# Substitutions in a nanobody directed at a Streptomyces ABM domain protein

The starting design is a nanobody (VHH) modelled against a largely helical face of its target, an ABM domain-containing protein from Streptomyces.

Target sequence: MPTFINKLTVQGDINEFLAAKEAITAFMSSQPGHIGNQTLRSLSEPGVFVEVAHWDDPAAHQAAVSSAEFRSLVAPLAALAKPEPGLFEVVESGARLQEDGTYA

Starting nanobody: ELQLVESGGGLVQAGGSLTVSCAASGRTSSIKVMAWSRQAPGKERELVAGITREGRTLYADTVKGRFTISRDNAKNTLYLQMNSLKPEDTAMYYCAAIIGNRRLASGKPIYWGQGTQVTVSG

This is the structural model for those sequences.
């Protein structure tokens, strides 16, 4: 399962960053092959965020980031944060034991 | 179906001000972000300003400090106050509503209005 991970170090207004990020997340959540995401904030560095997004395949991710809509939505973010993106493959997964005795 | 109707465009002199509006109707509860985008002849459409449901705002660098986005939730109306207008601001201005996937089984990711023309002379 391809996983997009992007460390975002905020350099501008954090509330404006959150608005830009929410617009991008809303758009991406409706794209073909998008499975889900988490936007994480560092507990020790309040201006550092990590986006984690799961995709069906690398081509789905490539199609989404190549779209004119994505380019338009990401443009304001470039002035607000330094990105460190990467596309990853899951090598190992673990899960918590759930109440029904299964792992999630 | 979500519908967006822009109004308030027109001709204005450089340095002037103008407010454009967008009335939203239909399934407005699914909207995550409302935005204004613009497209000048021969240019790509660019995001101008956005506002989240919680009222957080974002702006393109080219309009920051001159334009103000706001939203009247009771009237389901989005506004863009444009001050200190420049000839470079001349474009068709489009209202956009960005929808979260989890709330739309078959809907579009972004709904667009028909646009309202803003022309800045001088």
């Amino acid at each position: 399962m391809p996983t997009f991970i992007n460390k975002l170090t905020v350099q501008g207004d954090i509330n404006e960053f959150l608005a830009a990020k929410e617009a991008i997340t809303a758009f991406m959540s409706s794209q073909p092959g998008h499975i889900g995401n988490q936007t994480l904030r560092s507990l020790s560095e309040p201006g550092v965020f990590v986006e984690v997004a799961h995709w069906d395949d690398p081509a789905a991710h490539q199609a989404a980031v190549s779209s004119a809509e994505f380019r338009s939505l990401v443009a304001p973010l470039a002035a607000l944060a330094k990105p460190e993106p990467g596309l990853f493959e899951v090598v190992e997964s673990g899960a918590r034991l759930q109440e029904d005795g299964t792992y999630a | 179906e979500l519908q967006l109707v822009e109004s308030g465009g027109g001709l204005v002199q450089a340095g002037g001000s103008l407010t454009v509006s967008c009335a939203a109707s239909g399934r407005t509860s699914s909207i995550k972000v409302m935005a204004w985008s613009r497209q000048a002849p021969g240019k790509e459409r660019e995001l101008v300003a956005g506002i989240t449901r919680e009222g957080r705002t974002l702006y393109a660098d080219t309009v920051k400090g001159r334009f103000t986005i706001s939203r009247d939730n009771a009237k389901n109306t989005l506004y863009l106050q444009m001050n200190s207008l420049k000839p470079e601001d001349t474009a068709m201005y489009y209202c956009a509503a960005i929808i979260g996937n989890r709330r739309l089984a078959s809907g579009k990711p972004i709904y667009w209005g028909q646009g309202t023309q803003v022309t800045v002379s001088g």

All structures and binding outcomes described here come from computational prediction, not measurement. Residues are numbered sequentially along each chain, without an antibody numbering scheme.

All three of the nanobody's complementarity-determining regions (CDRs) meet the target. In CDR1, K32 rests on target A26, and V33 on target E22 and A23. In CDR2, T52 lies against target A19 and E22, R56 against N15 and L18, and L58 across E16, A19, A20 and P76, while E54 sits near the like charge of target E22. In CDR3, I98, P109 and I110 gather around target F27.

Polar contacts complete the interface. Framework residues E44 and K64 form salt bridges with target R71 and E16, respectively, and binder L47 and Y59 make backbone hydrogen bonds with target S72 and E16. Each round modifies the working design, meaning the best so far, and is judged against it.

1. The pair K32R and E54D, in CDR1 and CDR2, is predicted to stabilize the complex. Arginine keeps the lysine's contact with target A26 and adds a salt bridge to target E22. The shorter aspartate at position 54 has no persistent target contact in this model, whereas the glutamate lay close to E22. A better charge balance around E22 is a plausible explanation, although this round cannot divide the credit. Both substitutions enter the working design.

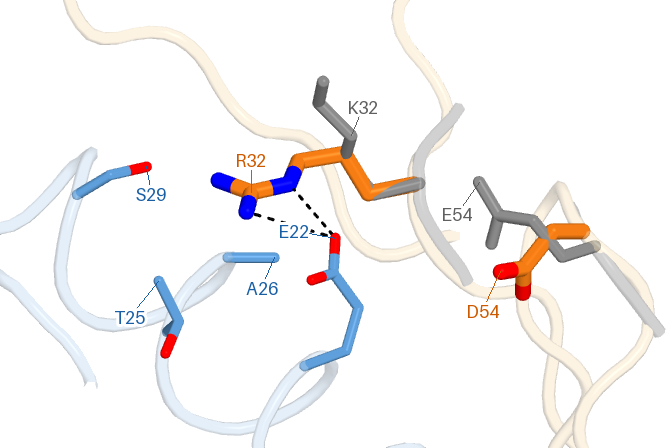
K32R and E54D near target E22, T25, A26 and S29, with old side chains in gray, new ones in orange and target residues in blue. These views use one predicted model apiece and draw its polar contacts as dashes; only those that persist from model to model count as bonds in the text.

2. I110K, in CDR3, is predicted to be strongly deleterious. The isoleucine lies against target F27 and E69, and with lysine in its place the nanobody cannot be positioned reliably. A positive charge might seem a good partner for E69, but the result suggests that a branched hydrocarbon beside the F27 ring matters more. I110 stays.

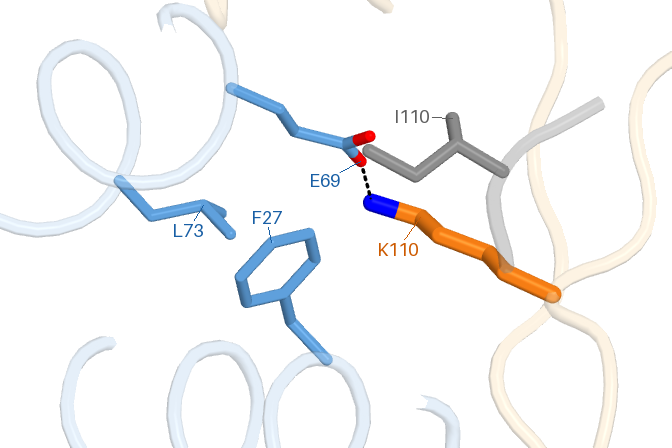
I110K beside target F27, E69 and L73.

3. Combining R56T and T57I in CDR2 with R102Q in CDR3 gives a variant that ranks far worse. In the working design, R56 leans on target N15 and L18, while T57 only grazes N15, E16 and A19, and R102 just reaches S29. The variant has no dependable binding geometry. It removes two positive charges from a binder facing several glutamates, which may contribute, but no single substitution can be blamed. None is kept.

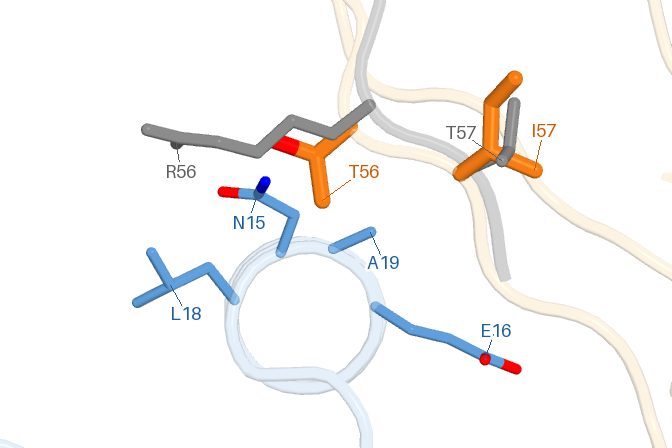
R56T and T57I, with the variant superimposed on the earlier pose, near target N15, E16, L18 and A19.

4. R56L with I110H is expected to hurt considerably. Leucine preserves the arginine's contacts with target N15 and L18 and adds A19, though it gives up a positive charge. Histidine, flatter and more polar than isoleucine, loses target E69 and only brushes F27. Poorer coverage of F27 would agree with round 2, but a cost from R56L cannot be excluded. The working design is unchanged.

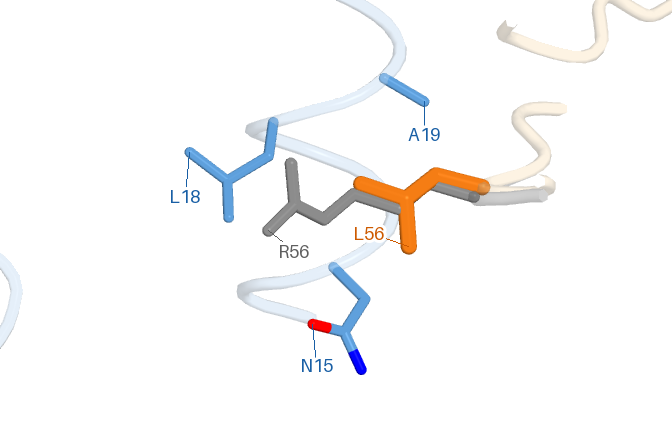
R56L beside target N15, L18 and A19.

5. The CDR2 substitution L58F is predicted to be beneficial. Phenylalanine retains the leucine's contacts with target E16, A19, A20 and P76 and extends to A23. Alanines leave room on a helix surface, and the larger ring probably covers this shallow, mostly nonpolar patch more completely. The gain comes even though binder R56 loses its contacts with target N15 and L18. F58 is carried forward.

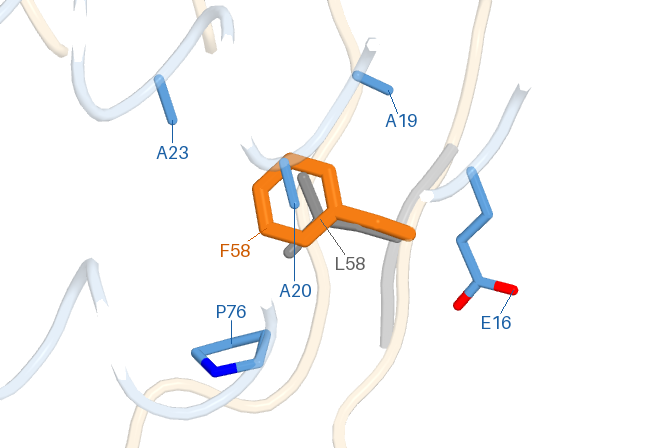
L58F among target E16, A19, A20, A23 and P76.

6. R32N, in CDR1, is predicted to destabilize the complex. Asparagine still meets target A26, but it is short and uncharged, and the salt bridge to target E22 disappears. Binder D54, which lies near E22 in the current working model, no longer does so, yet this relief apparently fails to compensate. The single substitution supports a real role for the salt bridge, and R32 is retained.

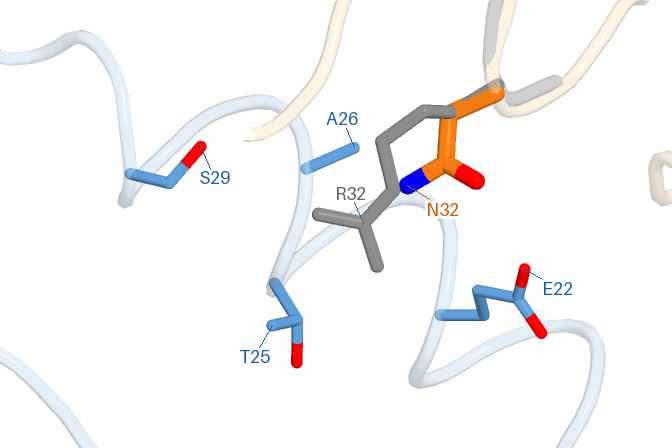
R32N near target E22, T25, A26 and S29.

7. A105P, in CDR3, is predicted to be neutral. Neither alanine nor proline maintains a contact with the target. Proline restricts the backbone, but the loop seems to accommodate that restriction without profiting from it. The working design keeps A105.

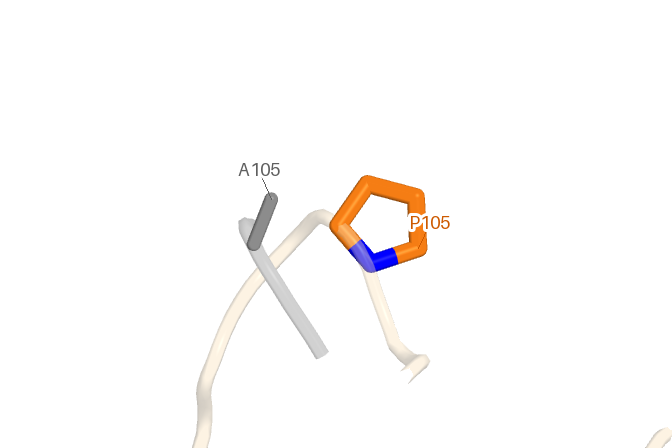
A105P, with the old binder superimposed on the new pose and no target residue near enough to draw.

8. With G107D, also in CDR3, the design ranks about the same. The position has no lasting target contact before or after, so the new carboxylate has no evident partner across the interface. Binder R32 settles more closely against target E22, without a discernible benefit. The substitution is not adopted.

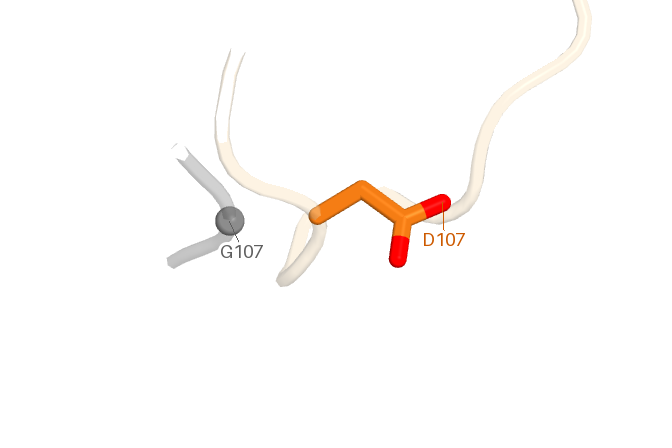
G107D, with no target residue near enough to draw.

9. V33D in CDR1 and F58M in CDR2 are together predicted to destabilize the complex severely. The valine lies against target E22 and A23, and the phenylalanine covers the adjoining alanine patch. No trustworthy placement emerges for the variant. In the old geometry, aspartate would put a negative charge beside E22, and methionine would replace a rigid ring with a flexible chain. Either could be costly, and both are discarded.

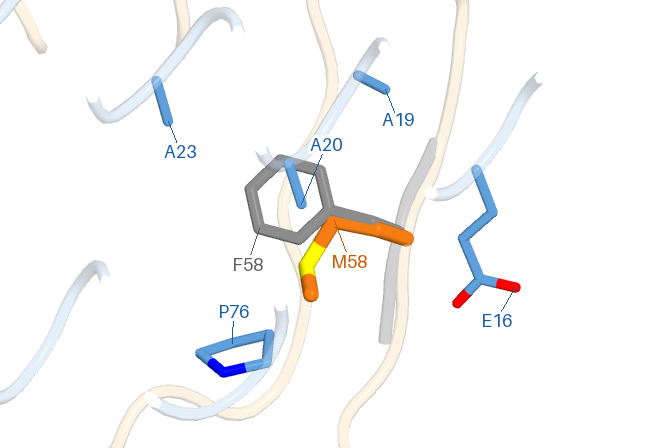
F58M, with the variant superimposed on the earlier pose, among target E16, A19, A20, A23 and P76.

10. The triple substitution V33L, T57Y and I110K ranks far worse. Leucine keeps the valine's contacts with target E22 and A23, and tyrosine, like threonine, only skims target E16 and A19. K110 forms a salt bridge with target E69 but gives up F27. Among other shifts, binder R32 leaves target A26, and binder L47 trades its contact with target P76 for closer packing against S72. Since I110K alone is strongly unfavorable in round 2, it is the likeliest cause: a new salt bridge need not repay lost hydrophobic contact. All three are dropped.

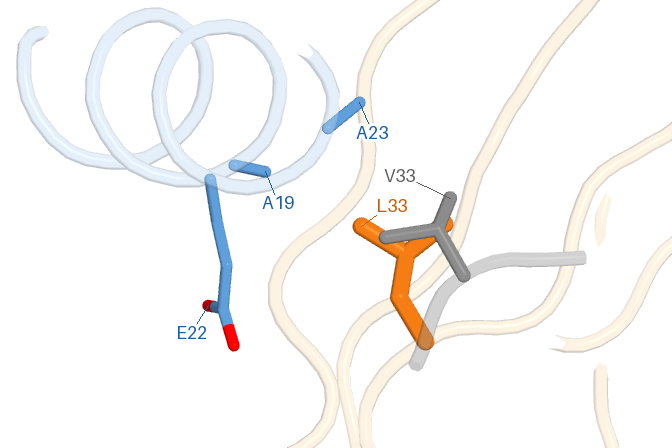
V33L beside target A19, E22 and A23.

11. Changing CDR3 with I99P, N101G and L104G is expected to help. N101 has only glancing contact with target S29 and S30, whereas G101 makes a backbone hydrogen bond to S29. Proline gives up the marginal contact of I99 with target A26, position 104 stays clear of the target, and binder I98 loses target A23. Glycine permits backbone angles that other residues disfavor, while proline narrows the choice, so the combination may reshape the loop to meet S29. The individual contributions are unresolved, and all three join the working design.

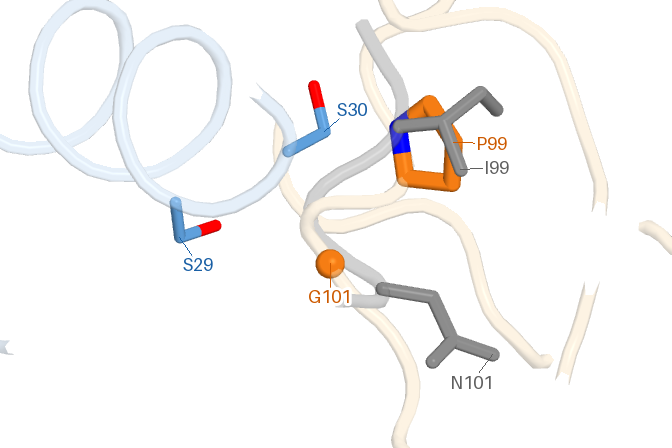
N101G and I99P, shown with target S29 and S30.

12. R32K with F58L, which restores two starting residues, is predicted to be deleterious. Lysine keeps target A26 but lacks the salt bridge to E22, and leucine no longer reaches target A23. Binder R56 regains target L18 without rescuing the variant. The result agrees with rounds 5 and 6, and the contacts suggest that arginine's reach and shape matter as well as its charge. R32 and F58 remain.

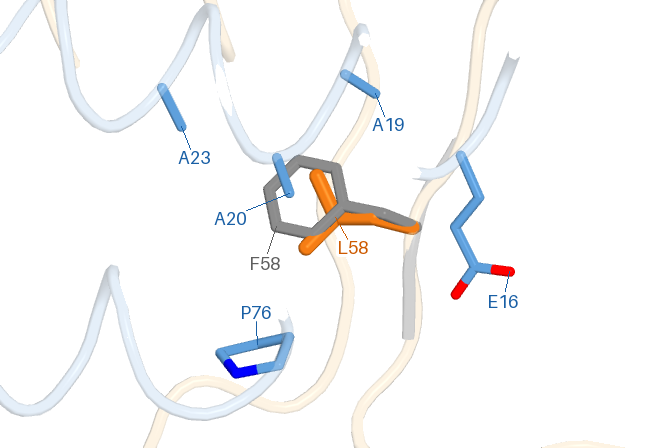
F58L among target E16, A19, A20, A23 and P76.

13. A variant carrying I98V and G101Y in CDR3 ranks worse. Valine still touches target A26 and F27, and tyrosine preserves the backbone hydrogen bond to target S29, so the local contacts do not explain the decline. Elsewhere, binder L47 loses its hydrogen bond to target S72 and F58 loses target A23, while R56 and I110 gain target A19 and L73, respectively. The nanobody may have shifted into a poorer fit. Neither substitution is kept.

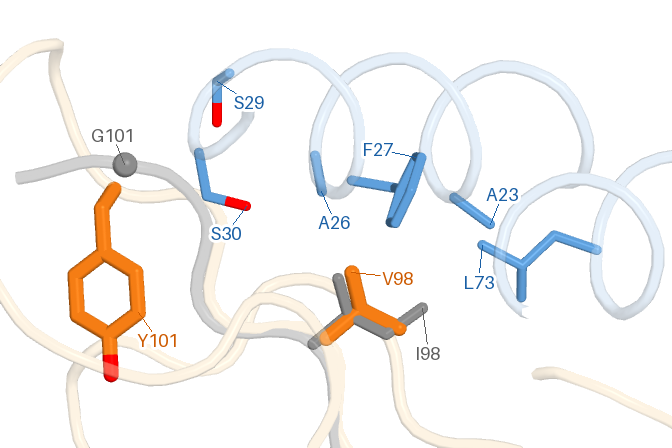
I98V and G101Y near target A23, A26, F27, S29, S30 and L73.

14. F58N together with I98M is expected to hurt greatly. The original residues cover the target's alanine patch and the neighboring A26 and F27, and without them the binding geometry becomes uncertain. A small polar amide seems a poor substitute for the ring, although methionine at position 98 could also disturb the fit. The working design stands.

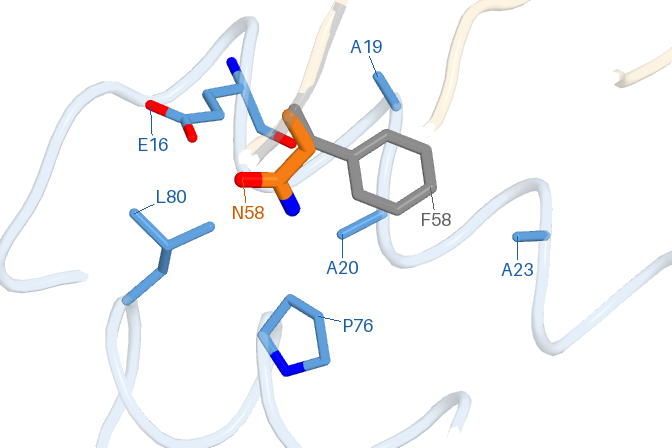
F58N, with the variant superimposed on the earlier pose, among target E16, A19, A20, A23, P76 and L80.

15. Pairing F58S with I110W is predicted to be highly deleterious. The variant cannot be placed with confidence, so any explanation rests on the old contacts. Serine would leave much of the target surface around A19, A20, A23 and P76 uncovered, and tryptophan may be too bulky for the space beside target F27 and E69. Their effects cannot be separated, and both are rejected.

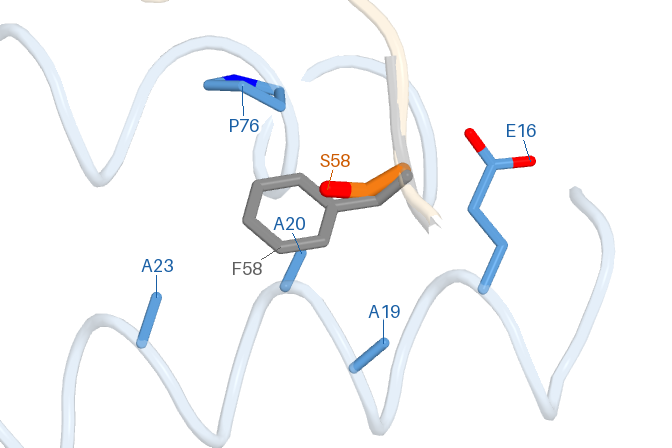
F58S, with the variant superimposed on the earlier pose, among target E16, A19, A20, A23 and P76.

16. F58E alone is predicted to destabilize the complex sharply. No reliable arrangement of the two proteins remains. Where the ring sits, glutamate would press a charge against the target's alanines and P76, close to the like charge of target E16. This round isolates position 58 and supports the inference that it needs a nonpolar side chain. F58 is retained.

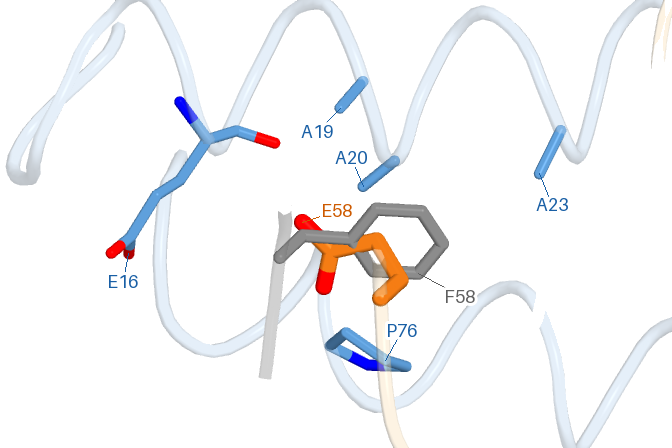
F58E among target E16, A19, A20, A23 and P76.

17. T57F, in CDR2, is expected to make little difference. Phenylalanine, like threonine, makes only faint contact with target E16 and A19. Added packing of binder L47 against target S72 and of I98 against target A23 brings no clear advantage. A ring that is favorable at position 58 thus offers little one residue away, probably because it finds little target surface to cover. T57 stays.

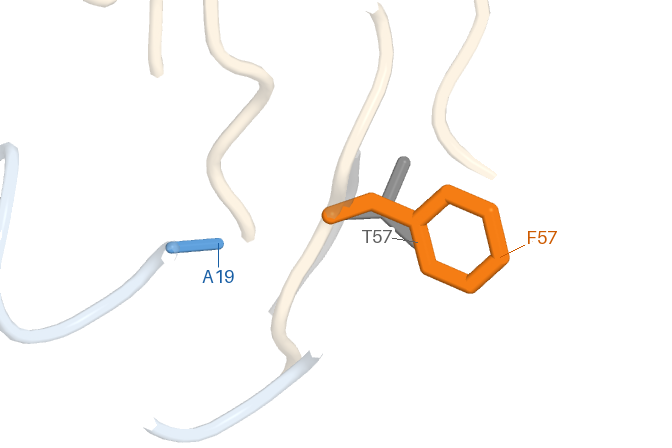
T57F beside target A19.

The best design overall is the working design established in round 11. It carries K32R, E54D, L58F, I99P, N101G and L104G, ranks far better than the start, and has a confidently predicted interface.

Final nanobody: ELQLVESGGGLVQAGGSLTVSCAASGRTSSIRVMAWSRQAPGKERELVAGITRDGRTFYADTVKGRFTISRDNAKNTLYLQMNSLKPEDTAMYYCAAIPGGRRGASGKPIYWGQGTQVTVSG

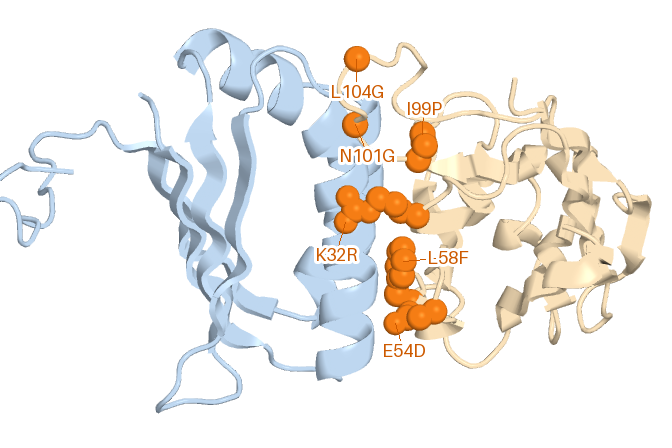
The final complex, with the target in pale blue, the binder in pale orange and side chains that differ from the start as orange spheres.

The predictions favor a binder that covers two neighboring nonpolar areas of this target. The patch formed by target A19, A20, A23 and P76 is best served, among the residues tried, by phenylalanine at binder position 58, with V33 also meeting A23. Target F27 is covered by binder I98, P109 and I110, and the evidence for a branched hydrophobic side chain is clearest at position 110.

Around these areas, the predictions favor complementary polar groups. Arginine at binder position 32 pairs with target E22, as does R56 in the final model. A CDR3 containing P99, G101 and G104, supported only as a set, offers a backbone hydrogen bond to target S29. The links from binder E44 to target R71, L47 to S72, and Y59 and K64 to E16 are present in both the starting and final designs, although no round tests them.

The changes to avoid, according to the predictions, are a charge at binder position 58, lysine at 110 and loss of the arginine at 32. Small polar residues at 58 and an acid at 33 are also suspect, though they appear only alongside other substitutions. Binder positions 57, 105 and 107, which have little or no target contact, tolerate the single substitutions tried but gain nothing from them.